User: What is the target?

Reply: It is an HPt domain-containing protein from an Actinomycetes bacterium, possibly just one domain of it.

User: Where does this nanobody sit on it?

Target sequence: MTRRRAQESAAVQAHITRRQDDLLARAMTMLADCPDDTLPAQVHRLVGTLGTYQLMEASALMRACEGDLQGSGPPPREVAVIRRTTLTSLSEIVAARGAYHEGTSPQ

Starting nanobody: DVQLQESGGGLVQAGGSLRLSCAASGSGSPFIRMGWWRQAPGKEREFVARIDIRGNKDLADSVKGRFTISIDSAENTLALQMNRLKPEDTAVYYCFAKNVDSYWGQGTQVTVSS

Co-folded model of the target and the binder:
Amino acid sequence: MTRRRAQESAAVQAHITRRQDDLLARAMTMLADCPDDTLPAQVHRLVGTLGTYQLMEASALMRACEGDLQGSGPPPREVAVIRRTTLTSLSEIVAARGAYHEGTSPQ
Amino acid sequence: DVQLQESGGGLVQAGGSLRLSCAASGSGSPFIRMGWWRQAPGKEREFVARIDIRGNKDLADSVKGRFTISIDSAENTLALQMNRLKPEDTAVYYCFAKNVDSYWGQGTQVTVSS
């Protein structure tokens, strides 16, 4: 790899990492804030968006969440459990990246 | 079952400083947003400062430049540094935190004498 290609690769990786971190934080915020009636659509959209950014474990987590929400929909109490479980699992994925950033709280 | 506990309130002369802390205990999902609200006697509870999981901070206009909000991630505690305090800052200060659920602390009294 040439010196110029090595520098371009590092700059591209840094940009991708910042975008990935931002997307993960937005996904966590969505899981906490989104109204119940819009949650399935938002989760569905995140499956694709996370995959596009190569966040495959998080994308798979959203797909599992989407499956839990399918059908006539779970009752509100079960939706809250699904949100809490998914949010916790997502935060573990974030922690495992080793990309702890200022202002992001661990558990 | 999450509990928030405030500390650091008290009596201070105008122009002084106080640092409030809020500690979270119990099991629960990570918070995506934490903040401070206050309520003076006879008034509605009002927003003071907030910090989200991305590190974005928002402060009420009346406290900008005087108050600073921060999180100690190692201690999982929220702090509010209050400088150049004024009598109108006198209130009960409440810690707020949100994951899927919203949680409020019991409040800590801040009294600023002239």

Reply: It lies across helices bearing the target's hydrophobic M28 and L87, acidic D22 and D33, and basic R84. Numbering is sequential along each chain, and mutated positions are always the binder's. All structures and binding effects here come from computation, not measurement.

User: In CDR1, S29 hydrogen-bonds to target R84's backbone and T88 and touches L87, while P30 touches target S91. What about S to P at position 29 with P to I at position 30?

Reply: The pair is predicted to be beneficial and becomes the template. P29 trades its hydrogen bonds for packing against the same residues. I30 keeps touching S91 and, having the backbone NH that proline lacks, adds a hydrogen bond to it. Either mutation could be responsible.

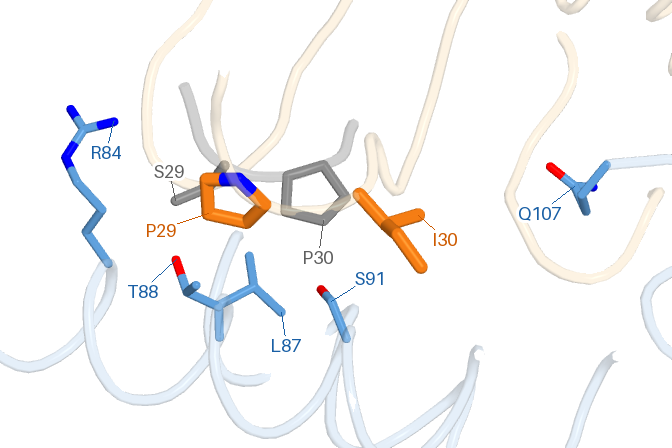
S to P at position 29 and P to I at position 30 near target R84, L87, T88 and S91, with old side chains gray, new ones orange and target residues blue. Throughout, dashed lines are the polar contacts of just the one model drawn; a bond that most other predictions lack is treated as absent in the text.

User: I53 in CDR2 touches target M28, and D101 in CDR3 salt-bridges target R84. How do I to N at position 53 and D to Q at position 101 fare?

Reply: They are predicted to be deleterious, with no reliable pose. Losing either the hydrophobic contact or the charge could explain it.

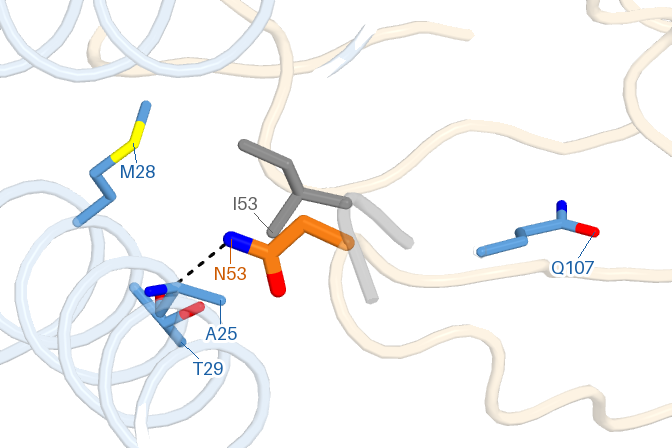
I to N at position 53 near target A25, M28 and T29.

User: And D to E at position 52, a CDR2 residue without steady target contact?

Reply: That is predicted to be neutral. The longer acid makes no lasting contact either, so the template stands.

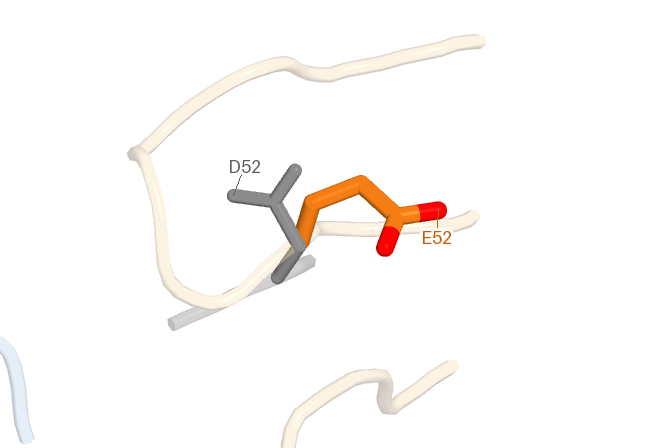
D to E at position 52, with no target residue close enough to draw.

User: R54 in CDR2 salt-bridges target D22, touches A25 and lies near the like-charged R26. Suppose R to N at position 54 joins D to E at position 101, target R84's partner?

Reply: This variant is predicted to be strongly deleterious and cannot be placed confidently. Asparagine cannot form the salt bridge, and glutamate's extra length may misplace its charge.

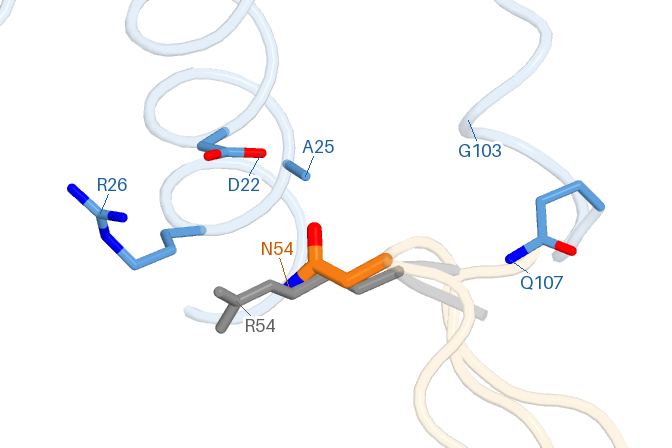
R to N at position 54 near target D22, A25 and R26.

User: What about D to Q at position 52, where the aspartate has no steady partner?

Reply: The change is predicted to be neutral and is not kept. Q52 also stays clear, though binder I30 picks up target M28 and V94. Charge here seems unimportant in this pose.

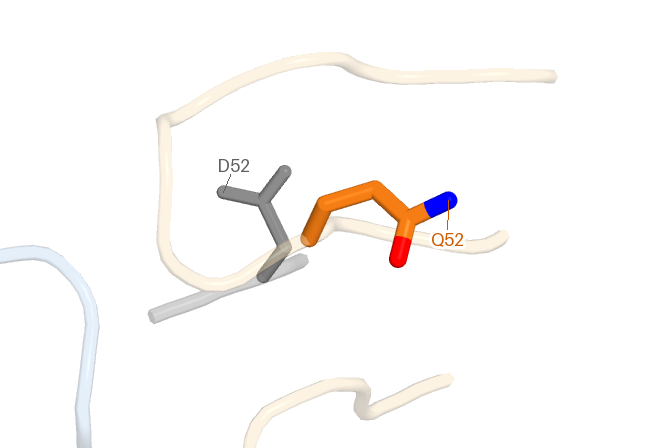
D to Q at position 52, with no target residue near enough to show.

User: M34 in CDR1 also lacks steady contact. What does M to I at position 34 do?

Reply: It is predicted to be beneficial, giving a new template. The pose shifts: I34 meets T104 in the target's C-terminal tail, binder V2 reaches P106, and binder I30 moves its packing from S91 to V94 and A95. Binder K98 loses its salt bridge to target D33. The branched side chain may settle CDR1 against the tail.

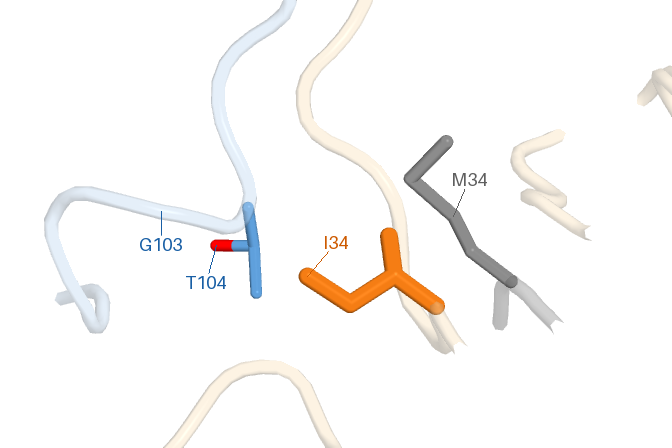
M to I at position 34 near target G103 and T104.

User: In CDR1, I32 rests on target M28, T29 and A32, and I34 on T104. What about I to F at position 32 with I to V at position 34?

Reply: Together they are predicted to be strongly deleterious, leaving the pose uncertain. The ring may crowd the helix, or valine may fall short of T104.

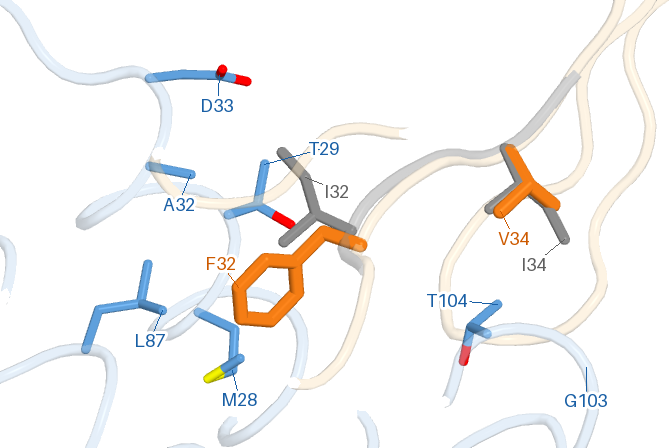
I to F at position 32 and I to V at position 34, overlaid on the template's pose near target M28, A32 and T104.

User: F31 in CDR1 shares a backbone hydrogen bond with target T104 and touches T104 and P106. R54 contacts target D21, D22 and A25. How about F to W at position 31 with R to Y at position 54?

Reply: This combination is predicted to be highly deleterious, and no dependable pose emerges. Tryptophan may be too bulky, and tyrosine offers the target's acids no positive charge.

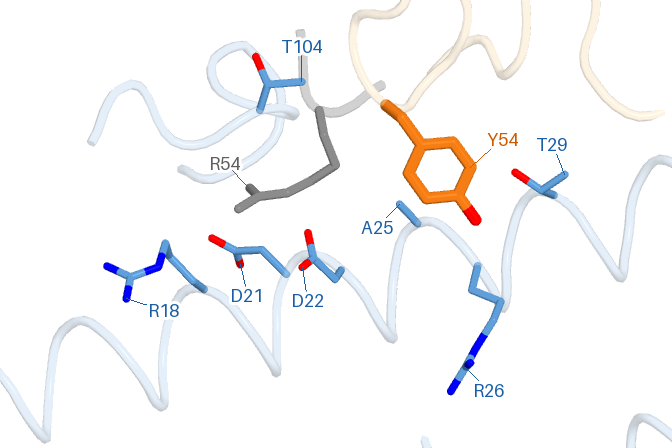
R to Y at position 54 near target D21, D22 and A25.

User: G26 in CDR1 grazes target P106 and Q107, and I32 covers M28, T29 and A32. What of G to R at position 26 with I to L at position 32?

Reply: They are predicted to be strongly deleterious, with the placement unresolved. Arginine might restrict the loop, or leucine's different branching might fit the helix poorly.

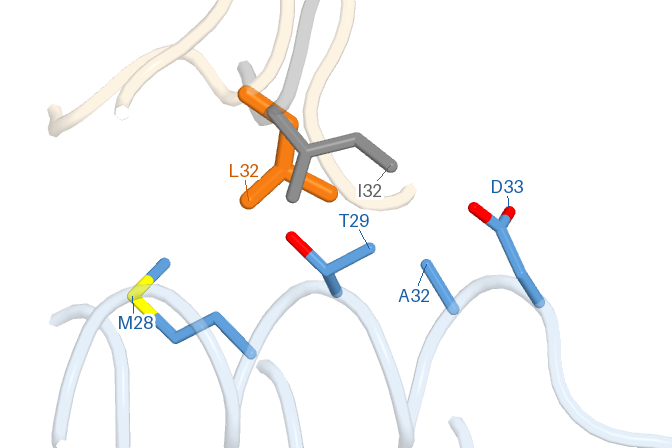
I to L at position 32 near target M28, T29 and A32.

User: R33 in CDR1 salt-bridges target D33. I53 now touches target A25, M28 and Y100 and shares a backbone hydrogen bond with H101. What about R to L at position 33 with I to F at position 53?

Reply: The variant is predicted to be severely deleterious and lacks a trustworthy pose. The lost charge, an oversized ring, or both may be to blame.

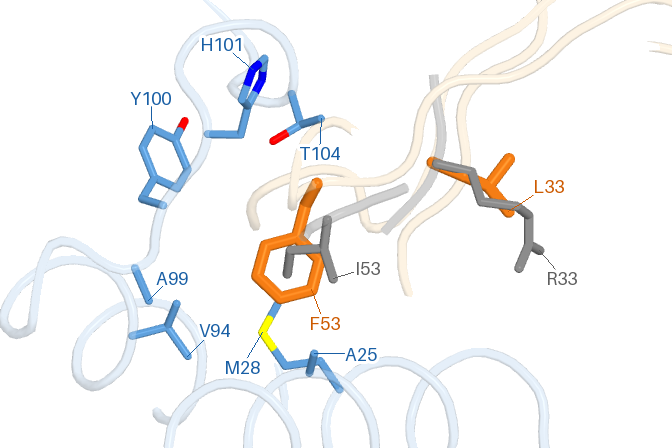
R to L at position 33 and I to F at position 53 near target A25, M28 and Y100.

User: I30 hydrogen-bonds to target S91 and touches V94, A95, Y100 and T104, while I32 covers M28, T29 and A32. And I to F at position 30 with I to V at position 32?

Reply: These are predicted to be neutral, so the template stays. F30 keeps the hydrogen bond and swaps T104 for packing on S91 and S105, while V32 retains all three partners. Binder I71, in the framework, gains target E102, and binder I34 loses T104. These shifts may cancel out.

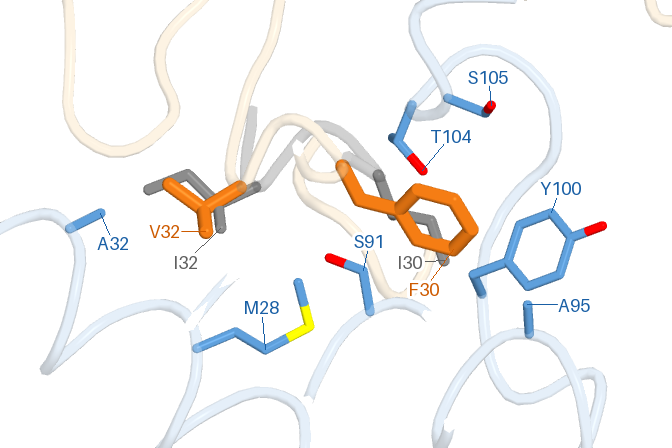
I to F at position 30 and I to V at position 32 near target M28, A32, S91 and Y100.

User: What about F to L at position 31 alone, where the ring meets target T104 and P106?

Reply: It is predicted to be strongly deleterious. L31 holds no steady contact, binder V2 loses P106, and binder I30 slips from V94 and A95 back to S91. The flat ring probably supports the tail in a way leucine cannot.

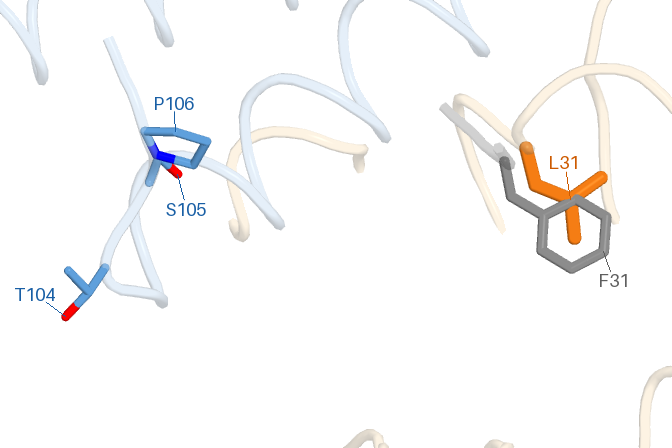
F to L at position 31 near target T104, S105 and P106.

User: N99 in CDR3 brushes target A32 and L87, and I32 covers M28, T29 and A32. What about I to V at position 32 with N to D at position 99?

Reply: This pair is predicted to be beneficial and is carried forward as the template. V32 keeps its partners and D99 salt-bridges target R84, though binder V2 loses P106 and binder P29 loses T88. The added charge is a plausible cause, but neither mutation appears alone.

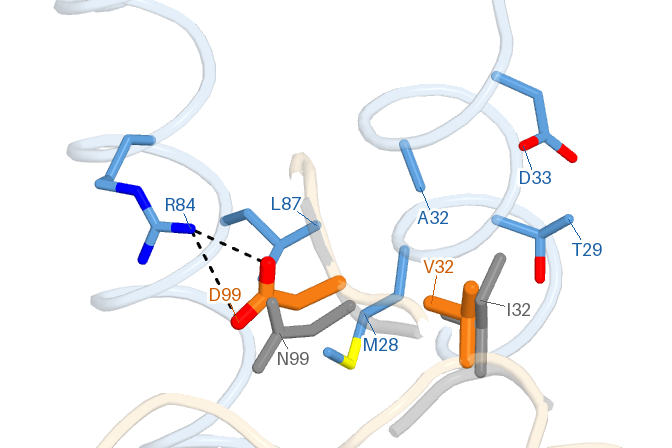
I to V at position 32 and N to D at position 99 near target M28, A32 and R84.

User: In CDR2, I53 contacts target A25, M28, Y100 and H101, while K57 has no steady partner. What of I to L at position 53 with K to T at position 57?

Reply: The result is predicted to be strongly deleterious. L53 keeps only A25 and M28, T57 stays clear, and binder I30 leaves V94 and A95 for S91. Isoleucine's shape may help hold the tail, although position 57 could contribute.

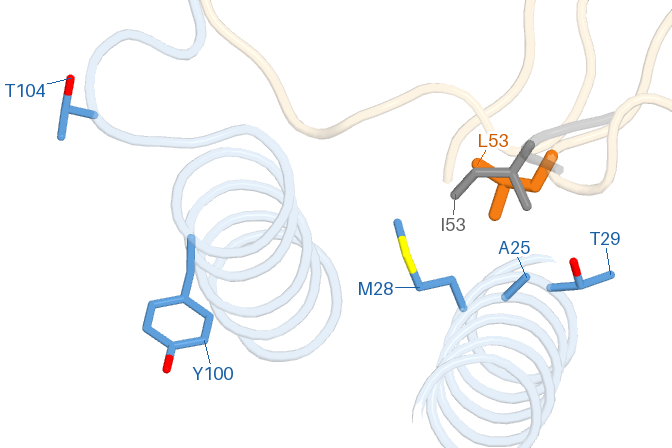
I to L at position 53 near target A25, M28 and Y100.

User: G28 in CDR1 skims target P106, and G55 in CDR2 skims H101. How about G to L at position 28 with G to Q at position 55?

Reply: They are predicted to be highly deleterious. Neither makes steady contact, and the pose shifts. Binder P29 loses L87, binder I30 loses A95 and its hydrogen bond, and binder R54 nears the like-charged R26. These loops may need glycine's compactness or flexibility.

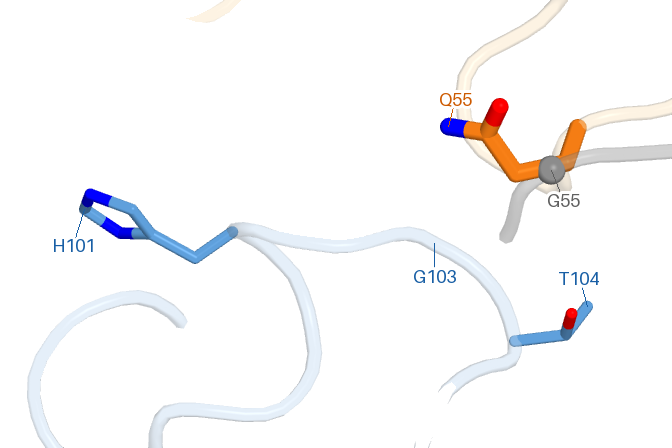
G to Q at position 55 near target H101, G103 and T104.

User: And G to T at position 28 alone, beside target P106?

Reply: That is predicted to be deleterious. T28 does pack against P106, but binder P29 loses L87, binder I30 loses its hydrogen bond to S91, and binder R54 loses D21. A side chain here seems to displace the loop.

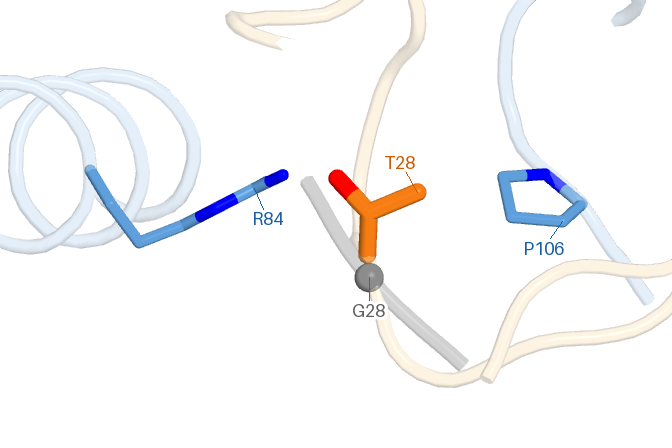
G to T at position 28 near target R84 and P106.

User: D52 now grazes target H101 and T104, and I53 nestles against A25, M28 and Y100. What about D to K at position 52 with I to K at position 53?

Reply: The two lysines are predicted to be strongly deleterious, with no convincing pose. A charge among position 53's hydrophobic partners is probably costly, though the reversal at 52 may also matter.

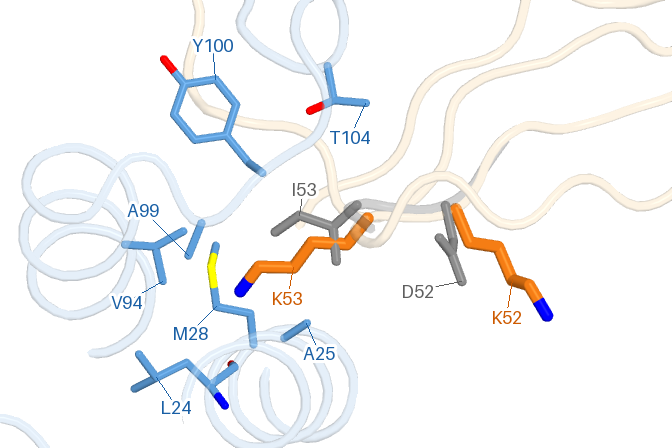
D to K at position 52 and I to K at position 53, overlaid on the template's pose near target A25, M28 and Y100.

User: F31 lies along target T104, S105 and P106, and G55 skims H101. What about F to I at position 31 with G to S at position 55?

Reply: This is predicted to be severely deleterious, and the pose is undetermined. Losing the ring could suffice, as with leucine, but serine may add to the harm.

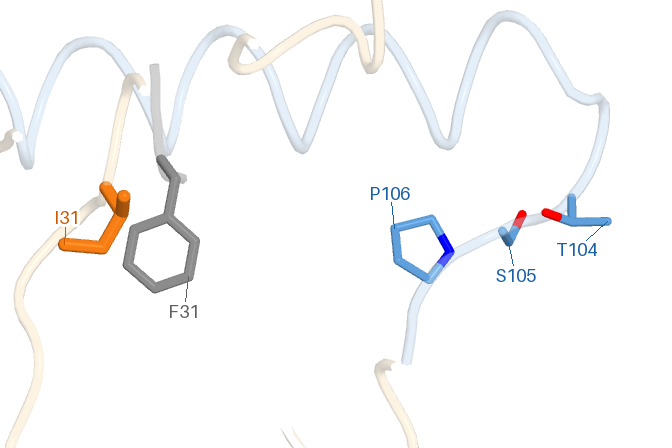
F to I at position 31 near target T104, S105 and P106.

User: Which design comes out best?

Reply: The template carrying P29, I30, V32, I34 and D99 does. It is predicted to bind far better than the start, with a confidently modelled interface.

Final nanobody: DVQLQESGGGLVQAGGSLRLSCAASGSGPIFVRIGWWRQAPGKEREFVARIDIRGNKDLADSVKGRFTISIDSAENTLALQMNRLKPEDTAVYYCFAKDVDSYWGQGTQVTVSS

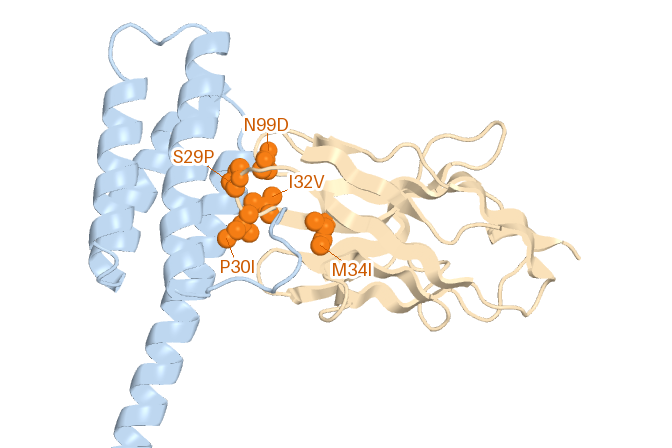
The whole complex, with the target pale blue, the binder pale orange and side chains differing from the start as orange spheres.

User: What does this target want from a binder?

Reply: The predictions favor hydrophobic side chains that engage both the helices and the tail: phenylalanine at 31 and isoleucine at 34 against target T104, isoleucine at 53 between M28 and Y100, and valine or isoleucine at 32 on M28. Proline at 29 suits target L87, and a large hydrophobic residue at 30 suits V94 and A95.

Around these, they favor complementary charges: arginines at 33 and 54 for target D33 and D22, and aspartates at 99 and 101 for R84.

They disfavor replacing F31 or G28. Replacing I53, G55, either arginine or D101, or putting leucine or phenylalanine at 32, also looks risky, though that evidence comes only from paired mutations.